# A nanobody against an immunity protein: the interface, residue by residue

The most distinctive feature of this site is a phenylalanine on the target's last helix, an exposed aromatic ring that a binder can cover with greasy side chains of its own. Around it lie strand residues on one side and, on the other, a short polar tail that ends the chain. The target is an Immunity protein 35 domain-containing protein from *Acinetobacter gyllenbergii*, and the sequence used may be one domain of it. Every structure and every outcome described here was computed, not measured in a laboratory.

Target sequence: MKNISLDTAKEIIETKLTKISKESGEKCVIASIHELKDDRWIFGYNTEAFIKYNKISHCLAGNIPFFVSKTGELRHLTNDEYNSFLKKEN

Starting nanobody sequence: QVQLVESGGGLVQAEGSLRLSCLVSGDGFLAFNQGWYRQAPGKQREFVARILFFINIKYADSVRGRFTISKDNSKKTLYLQMGSLQPEDTAVYYCRLEGKDPYWGQGTQVTVSS

Predicted structure:
């Protein structure tokens, strides 16, 4: 089984965000990329209005990041996984 | 390649304010972890503030309530607004981005006189 590239992982997320955008009526974009070792990724997202144009009133809350596996499986982070990142010292 | 350029440091009197800027090249501004660290003479580099996943902010206890981290995506710039500055805030301030690997700026000196 071949590992996917970052570009492929981005395409998977962008397809998902297109669906979220249509359902919510507000365009969503990739806001952050965390490349894990072993060709795995965590993608944060938020509205284009907030990310690109600094419209703070459009900032989503509670939008848990997506995880993409090395073979292209897509899921949200669990709350425990997300909270672990939030508590981590830099 | 990612490049980070800090600016906005200088000499300021106690209780004064400064705003630091970190200009980010390329796609480095999508890094999931973006923050500020500082290093006083003879001390280890220490955490000041960071933003995770674009919105989740954490501050070191010593700066909470006095410093504000923020970003402007249109300018690809990370900011640190520093208020109520004290002599113990004197340090070289570094911005740091981590996506896959960490990248550091060259630093900007902040000196707070009494």
């Amino acid at each position: 089984m071949k590992n996917i590239s970052l570009d492929t992982a981005k395409e998977i997320i962008e397809t998902k965000l297109t669906k979220i955008s249509k359902e919510s009526g507000e365009k969503c974009v990739i806001a952050s990329i965390h490349e894990l070792k072993d060709d795995r990724w965590i993608f944060g997202y938020n509205t284009e209005a907030f990310i690109k144009y600094n419209k703070i009133s459009h900032c989503l809350a509670g939008n848990i990041p997506f995880f993409v596996s090395k073979t292209g499986e897509l899921r949200h982070l669990t709350n425990d996984e997300y909270n672990s990142f939030l508590k981590k010292e830099n | 390649q990612v490049q980070l350029v800090e600016s906005g440091g200088g000499l300021v009197q106690a209780e004064g304010s400064l705003r630091l800027s970190c200009l980010v090249s390329g796609d480095g501004f999508l890094a999931f972890n973006q923050g500020w660290y500082r290093q006083a003479p003879g001390k280890q580099r220490e955490f000041v503030a960071r933003i995770l996943f674009f919105i989740n902010i954490k501050y070191a206890d010593s700066v909470r309530g006095r410093f504000t981290i923020s970003k402007d995506n249109s300018k690809k710039t990370l900011y640190l607004q520093m208020g109520s500055l004290q002599p113990e805030d004197t340090a070289v301030y570094y911005c740091r981005l981590e996506g896959k690997d960490p990248y550091w700026g060259q630093g900007t000196q902040v000196t707070v006189s009494s």

Residues are numbered sequentially along each chain, not by an antibody scheme. The phenylalanine is target Phe85. In the starting model, binder Leu52 and Phe53 covered it, while binder Phe32 and Gly99 lay along target strand residues Ile33, His34 and Glu35. Each design below is compared with the parent, the best design so far. A design predicted to be better becomes the new parent; otherwise the parent stands.

## The first loop beside the target's strands

The first design carried F32T, a substitution in the binder's first loop (CDR1). It was predicted to bind much worse, so the parent stood. Phe32 had rested on target His34 and shared a backbone-to-backbone hydrogen bond with target Ile33. With Thr32 the model gave no reliable placement of the complex. A likely reason is that threonine is smaller and more polar, offering little greasy surface.

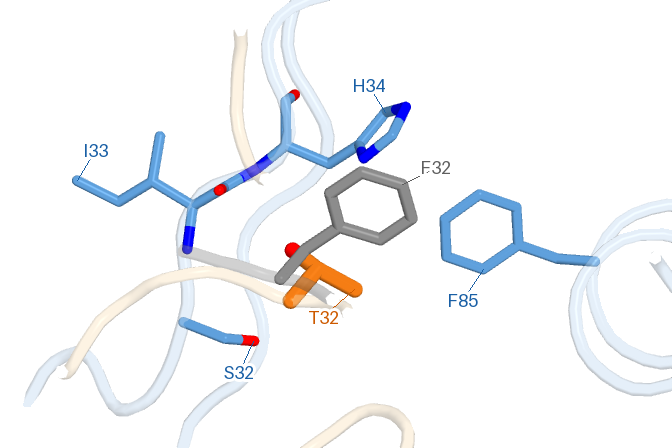
F32T in close-up, with the old side chain gray, the new one orange and target residues Ser32, Ile33, His34 and Phe85 blue. Dashes in these pictures mark polar contacts in a single prediction; only those that persist from model to model count as bonds in the text.

The next design paired F32L with G99A, the latter in the third loop (CDR3). It was a poorer predicted binder than the parent, which was kept. The parent's Gly99 made backbone hydrogen bonds to target His34 and Glu35, next to the contacts of Phe32. Neither new residue could be placed with confidence. Leucine is greasy but lacks an aromatic ring, which may have mattered; the pair cannot be separated.

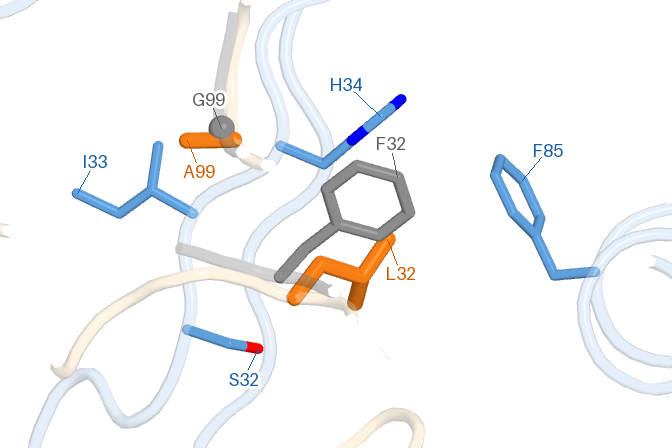
F32L and G99A, shown near target residues Ser32, Ile33, His34 and Phe85.

## The second loop and the end of the helix

R50L changed a residue in the second loop (CDR2), near the end of the target's last helix. The design was expected to be a much weaker binder, and the parent did not change. The side chain of Arg50 had hydrogen-bonded to the backbone of target Leu86. Leucine has no charge and cannot make a side-chain hydrogen bond, which probably explains the loss, though the new complex had no dependable pose.

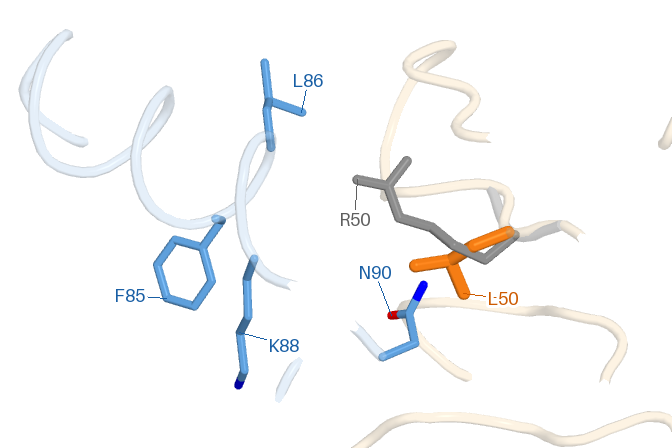
R50L laid onto the earlier design's pose, with target residues Phe85, Leu86, Lys88 and Asn90.

One design then combined L30S in CDR1, L52I in CDR2 and E98K in CDR3. It was predicted to bind much better and became the parent. Ser30 gave up Leu30's packing against target Ala31 and Ile33 but kept a backbone hydrogen bond to Ile33. Ile52 still covered target Phe85 and Leu86, and now reached Glu89 too. Glu98 had made no steady contact, whereas Lys98 formed a salt bridge with target Glu89. Phe32 moved onto Phe85 and Glu89, and Asn33 gained a hydrogen bond to the backbone of Asn90. The opposite charges of Lys98 and Glu89 offer a plausible reason, but three substitutions arrived together and none can claim the gain.

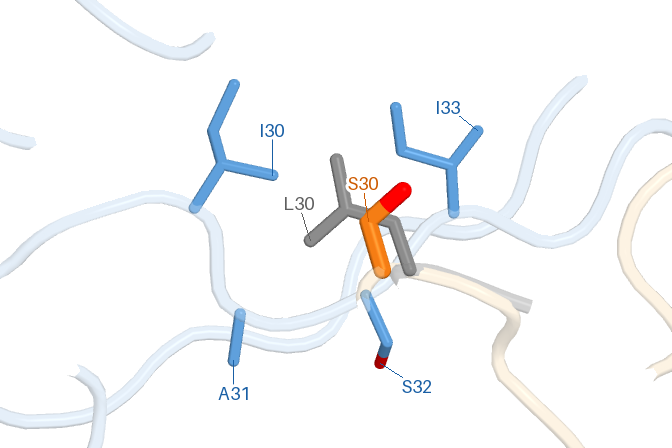
L30S in close-up, with target residues Ile30, Ala31, Ser32 and Ile33.

F29L, in CDR1, came with R50S. The modelled interaction got weaker, and the parent held its place. In this parent, Arg50 hydrogen-bonded to the backbone of target Leu86 and Glu89 and lay against Asn90. Ser50 kept only a hydrogen bond to Asn90, while Leu29 made just light contact with target Ala31. Binder Tyr37 and Lys58 picked up new hydrogen bonds nearby, yet Asn33 lost its own to Asn90. Serine is probably too short to replace arginine's reach, although F29L may have contributed.

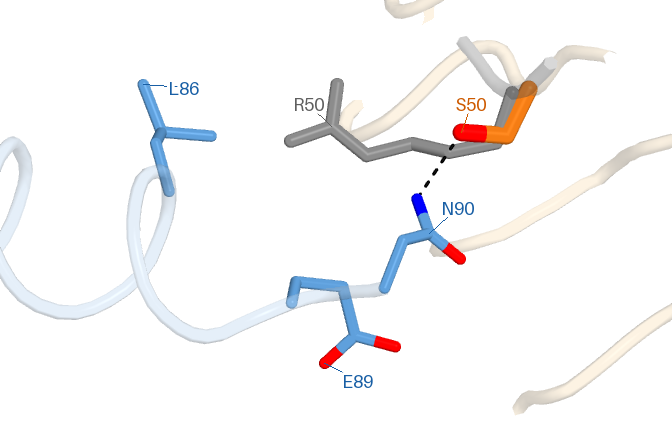
R50S in close-up, with target residues Leu86, Glu89 and Asn90.

N56Y in CDR2 was joined by K100H in CDR3. This was a far poorer predicted binder, and neither substitution was carried forward. Asn56 had hydrogen-bonded to target Tyr82 and rested against Leu86; Lys100 had lain against target Glu35. No trustworthy arrangement emerged for the new pair. Tyrosine is much bulkier than asparagine, so crowding at position 56 is a reasonable suspicion, but not an isolated one.

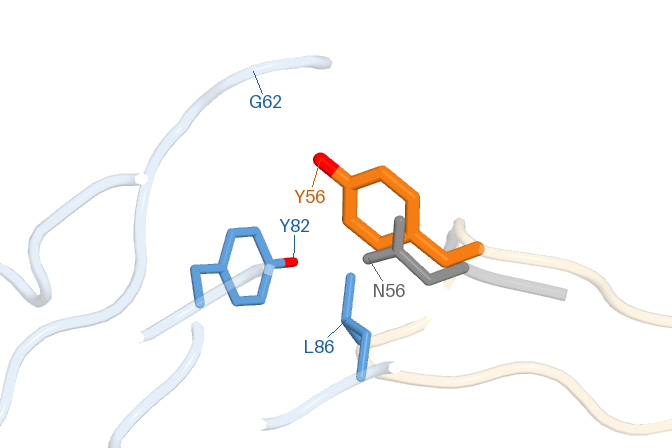
N56Y in close-up, with target residues Gly62, Tyr82 and Leu86.

Three substitutions came next: R50Y and F53L in CDR2, and R96E in CDR3. Together they were predicted to bind much worse, leaving the parent as it was. Arg50 held the contacts already described. Phe53 sat among target Ser32, Ile42, Gly44, Pro65 and Tyr82, and Arg96 hydrogen-bonded to the backbone of Asn90. The model could not settle on a pose for the variant. Two positive charges were lost and one negative charge added beside a tail containing Glu89, a likely handicap, but the shares of blame are unknown.

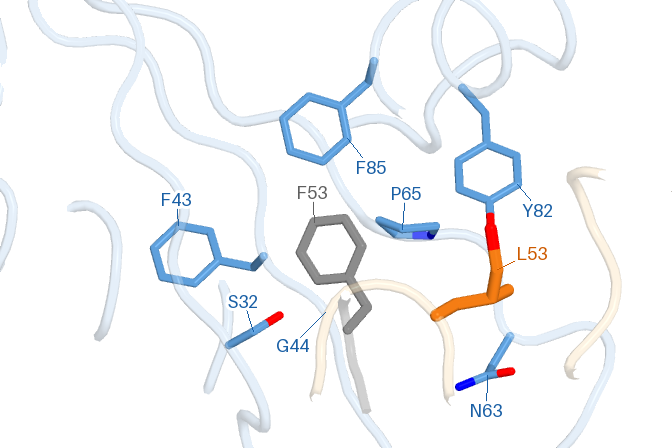
F53L in close-up, with target residues Ser32, Phe43, Gly44, Asn63, Pro65, Tyr82 and Phe85.

## The third loop and the aromatic contacts

D101N replaced a charged residue with a neutral one of similar size in CDR3. It was a better predicted binder, and Asn101 entered the parent. Neither Asp101 nor Asn101 made steady contact with the target. Elsewhere, Ser30 lost its backbone hydrogen bond to target Ile33, and Phe54 no longer lay against Ser32. The contacts therefore do not explain the improvement.

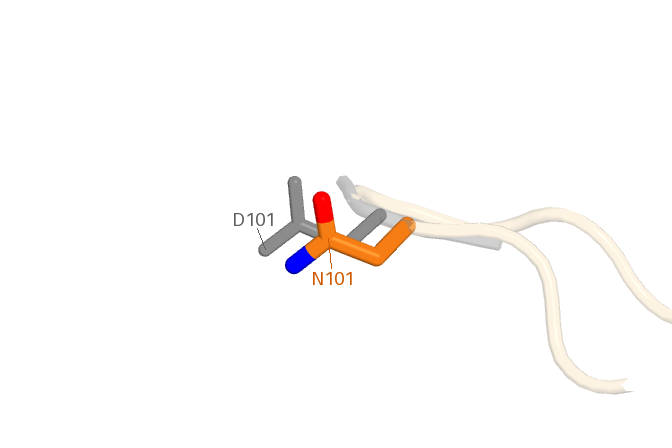
D101N in close-up, with no target residue close enough to be drawn.

F32H returned to the first loop, alone. The design was expected to be a much weaker binder, and Phe32 stayed in the parent. Phe32 now touched target Ile33, His34, Phe85 and Glu89. His32 still lay against His34 and Phe85 and hydrogen-bonded to Glu89, but lost its packing with Ile33. Other residues even gained contacts: Phe53 met Phe85, and Phe54 met Ser32. A hydrogen bond from a smaller, more polar ring apparently did not make up for phenylalanine's greasy surface.

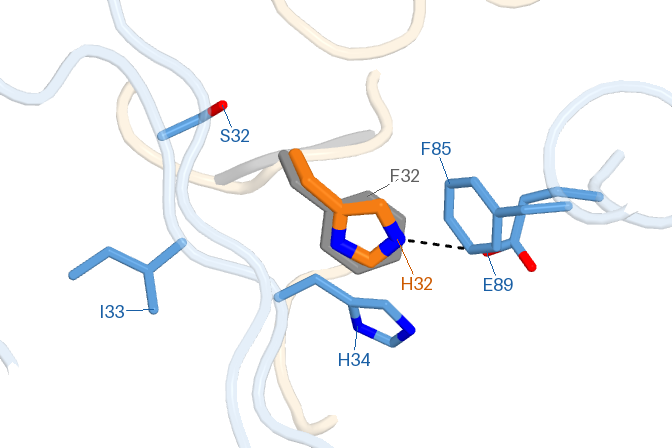
F32H in close-up, with target residues Ser32, Ile33, His34, Phe85 and Glu89.

F53Y and K58T, both in CDR2, were combined with K100N in CDR3. The modelled interaction got much weaker, so the parent remained. Phe53 had filled its largely greasy surroundings, and the side chain of Lys58 had hydrogen-bonded to the backbone of target Lys87 and to Asn90. None of the replacements had a reliable position. Threonine is shorter than lysine and uncharged, and tyrosine brings a polar group to position 53; either could have hurt, as could K100N.

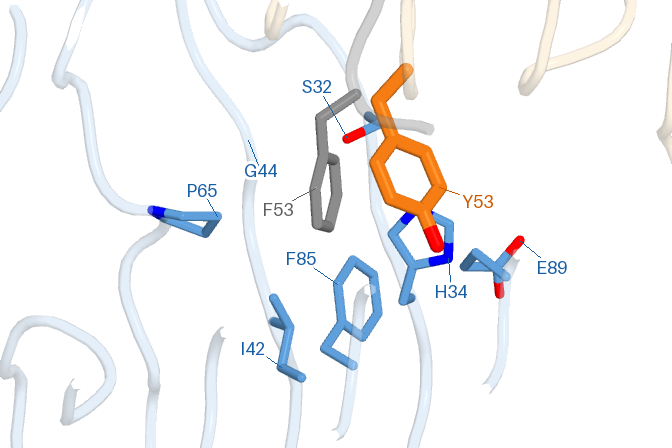
F53Y in close-up, with target residues Ser32, His34, Ile42, Gly44, Pro65, Phe85 and Glu89.

F32Y and F53W exchanged two aromatic residues for two others. The result was a far poorer predicted binder, and both phenylalanines were retained. Tyr32 kept every contact of Phe32 and added a hydrogen bond to target Glu89. Trp53, by contrast, fell away to light contact with target Ala31 and Ser32, losing Ile42, Gly44, Pro65 and Tyr82. Tryptophan's larger size may have prevented it from fitting where Phe53 had been, though the two changes were not tested apart.

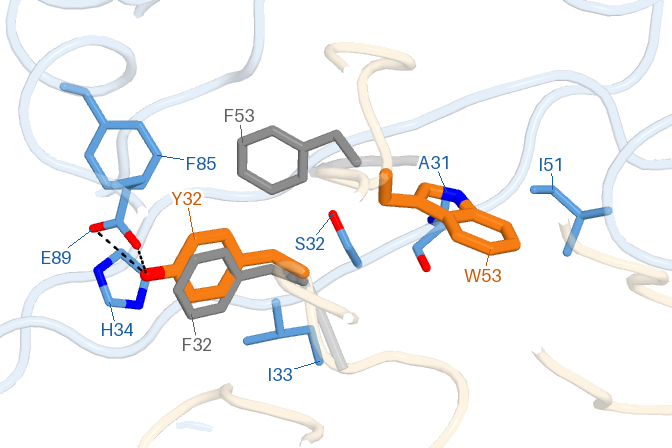
F32Y and F53W, with target residues Ala31, Ser32, Ile33, His34, Ile51, Phe85 and Glu89.

## The charged tail and the edge of the first loop

S30L and K98E together put back the starting residues at two positions. The design was predicted to bind much worse, and the parent kept Ser30 and Lys98. Leu30 regained its packing on target Ala31 and Ile33 and a backbone hydrogen bond to Ile33. Glu98 exchanged the salt bridge with target Glu89 for one with Lys88. Meanwhile, Asn33 lost its hydrogen bonds to Glu89 and to the backbone of Asn90. Placing a negative charge near Glu89 is a probable cost, but the effect of Leu30 was not isolated.

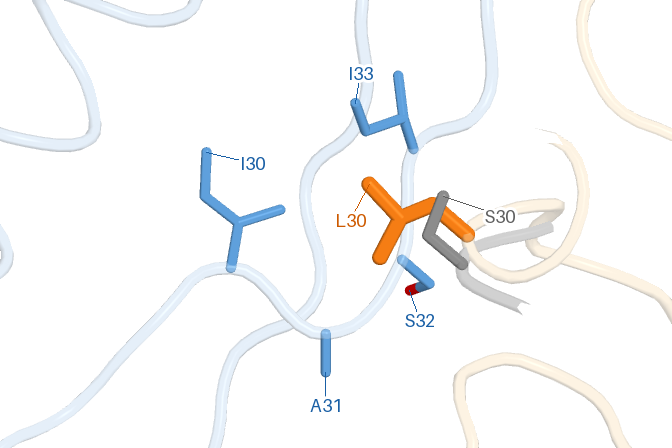
S30L in close-up, with target residues Ile30, Ala31, Ser32 and Ile33.

R50W, K58R and R96Q altered three basic residues that all contacted the target's tail region. The variant was expected to be a much weaker binder, and the parent carried on unchanged. Their side chains had supplied hydrogen bonds to the backbone of Leu86, Lys87, Glu89 and Asn90. The new complex had no confident geometry. K58R preserves a positive charge, while R50W and R96Q each remove one, so weaker polar anchoring is plausible without being assignable to one position.

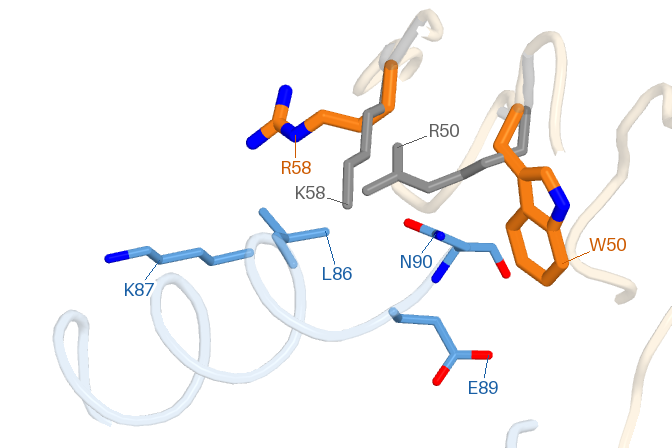
R50W and K58R laid onto the earlier design's pose, with target residues Leu86, Lys87, Glu89 and Asn90.

S30D in CDR1 was coupled with P102V in CDR3. This pair was predicted to bind better, and Asp30 and Val102 joined the parent. Ser30 had made only light contact with target Ala31, Ser32 and Ile33; Asp30 lightly met the first two. Position 102 made no steady contact before or after. Nothing in these contacts accounts for the gain, nor shows which substitution brought it.

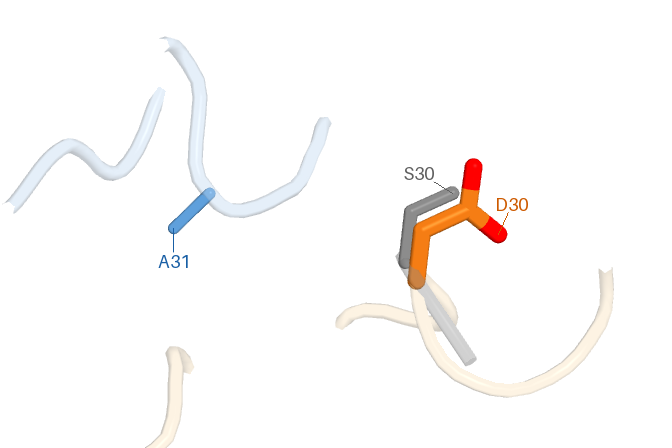
S30D in close-up, with target residue Ala31.

## The greasy center of the second loop

F53Q and I55Q, in CDR2, were introduced with K98V in CDR3. The trio was a far poorer predicted binder, and none of it was kept. Phe53 had its cluster of contacts, Ile55 lay on target Phe50, and Lys98 held its salt bridge with Glu89. The variant's pose was too uncertain to compare. Glutamine is polar where two greasy side chains had been, and valine cannot form a salt bridge, so each change had a plausible cost.

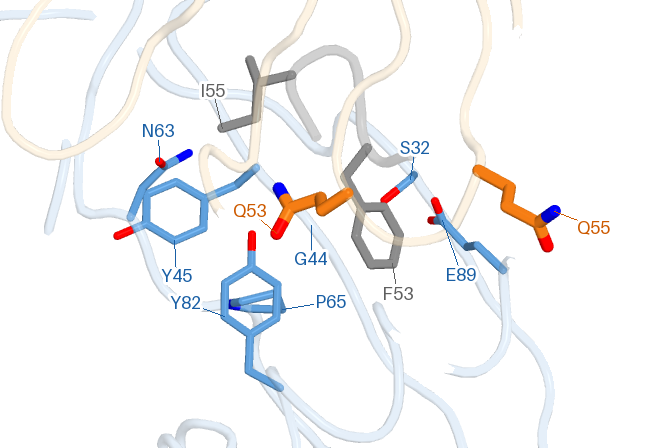
F53Q and I55Q, with target residues Ser32, Gly44, Tyr45, Asn63, Pro65, Tyr82 and Glu89.

F53W appeared again, now with K98T and K100R. The modelled interaction got much weaker, and the parent was retained. This time Trp53 was well engaged, hydrogen-bonding to target Ser32 and lying against Ile42, Pro65, Tyr82, Phe85 and Leu86. Thr98, however, made no steady contact, and Arg100 left Glu35 for target Leu6. Ile52 lost Phe85, and Ile55 lost Phe50. The missing salt bridge is a likely contributor, since threonine carries no charge, but the three effects remain entangled.

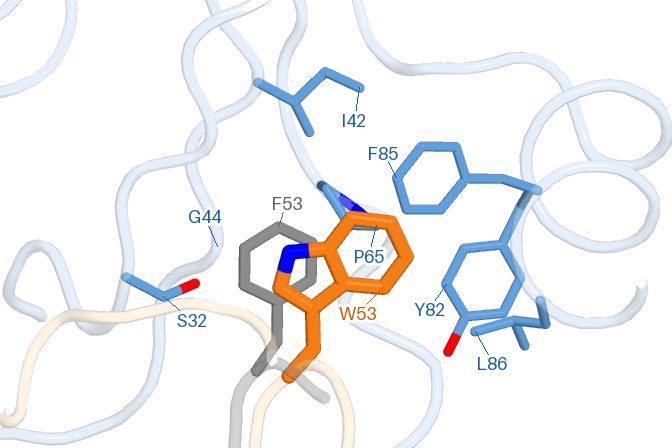
F53W in close-up, with target residues Ser32, Ile42, Gly44, Pro65, Tyr82, Phe85 and Leu86.

## Loop positions at and behind the contact surface

Q34K in CDR1 and G99S in CDR3 formed the next pair. They were predicted to bind much worse, and the parent kept Gln34 and Gly99. In this parent, neither position made steady contact, and neither did the replacements. Phe53 exchanged Ser32 for Phe85, while Phe54 gained Ser32. These small shifts do not explain so large a loss.

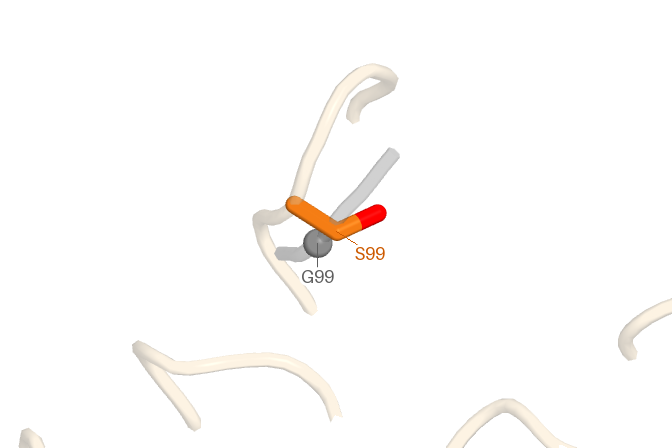
G99S in close-up, with no target residue close enough to be drawn.

D30S restored an earlier parent's residue in CDR1, alongside N56K in CDR2. The design was expected to be a much weaker binder, so Asp30 and Asn56 remained. Asp30 had touched target Ala31 and Ser32 only lightly, but Asn56 had a hydrogen bond to Tyr82 and packing against Leu86. No dependable pose was found for the variant. Lysine's greater length and its charge may suit position 56 poorly, though D30S could also have played a part.

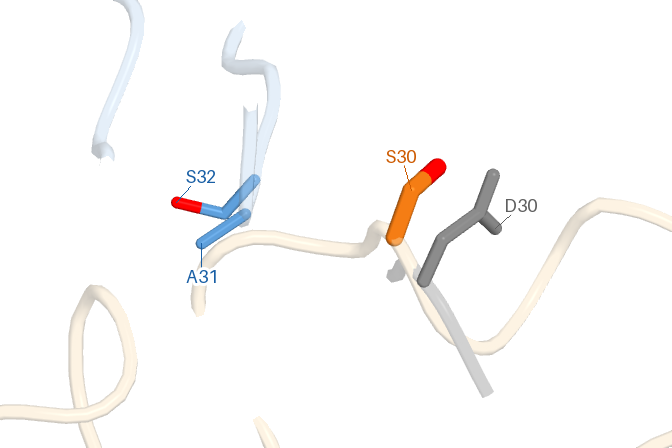
D30S in close-up, with target residues Ala31 and Ser32.

A31I and N33V in CDR1 were joined by F54I in CDR2. This was a far poorer predicted binder, and the parent stood. Asn33 had hydrogen-bonded to target Glu89 and to the backbone of Asn90; Val33 only grazed His34 and Asn90. Ile54 still covered target Ala31, Phe50 and Ile51, and Ile31 made only light contact. Valine's inability to make side-chain hydrogen bonds fits the loss, but cannot be singled out as its cause.

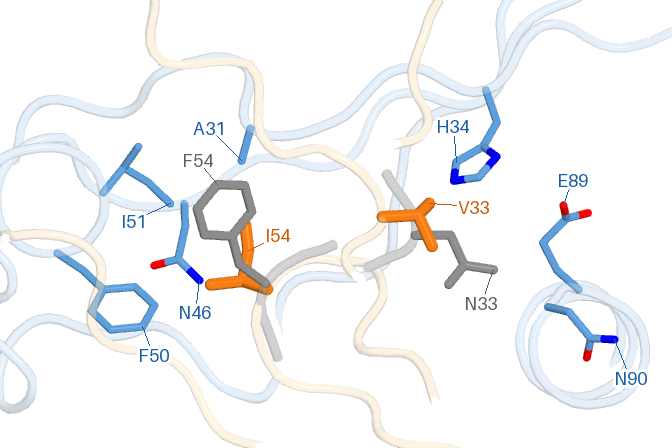
N33V and F54I, with target residues Ala31, His34, Asn46, Phe50, Ile51, Glu89 and Asn90.

## The complete interface

The best design overall was the one that introduced S30D and P102V. Relative to the starting nanobody it carries L30D, L52I, E98K, D101N and P102V, and it is predicted to bind much better.

Best design sequence: QVQLVESGGGLVQAEGSLRLSCLVSGDGFDAFNQGWYRQAPGKQREFVARIIFFINIKYADSVRGRFTISKDNSKKTLYLQMGSLQPEDTAVYYCRLKGKNVYWGQGTQVTVSS

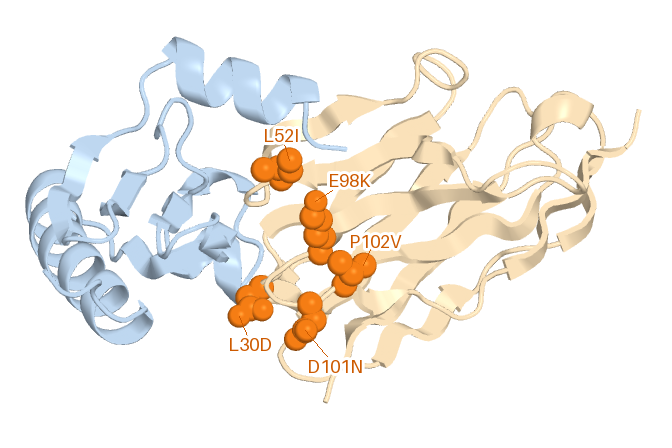
The whole complex, with the target pale blue, the binder pale orange and the side chains that differ from the start shown as orange spheres.

## What this target wants from a binder

The predictions favor a greasy center surrounded by polar and charged anchors. Position 32 wants phenylalanine: threonine and histidine each lowered the prediction on their own, and leucine and tyrosine did so in company. Phenylalanine also looks best at position 53, where leucine, tyrosine, tryptophan and glutamine all appeared in weaker designs, though never alone. Ile52, Phe54 and Ile55 complete the greasy surface over Phe85, Leu86, Phe50 and neighboring residues; their individual worth is less certain.

Toward the target's tail, position 50 wants arginine. Leucine alone was much worse, and serine, tyrosine and tryptophan fared poorly in combinations. Lysine at 98 suits Glu89, and designs that replaced it with glutamate, valine or threonine were all predicted to be weaker, always with other changes present. Asn33, Lys58 and Arg96 add hydrogen bonds around Glu89 and Asn90, while Asn56 serves Tyr82 and appears to suit its place better than bulky tyrosine or lysine.

Some preferences lack a contact-based explanation. Asn101 improved the prediction by itself, Asp30 and Val102 did so as a pair, and glycine at 99 was best left alone, although its replacements were never tested singly. The main things to avoid are polar or poorly fitting side chains in the greasy center, negative charge facing Glu89, and the loss of the side chains that hydrogen-bond to the tail.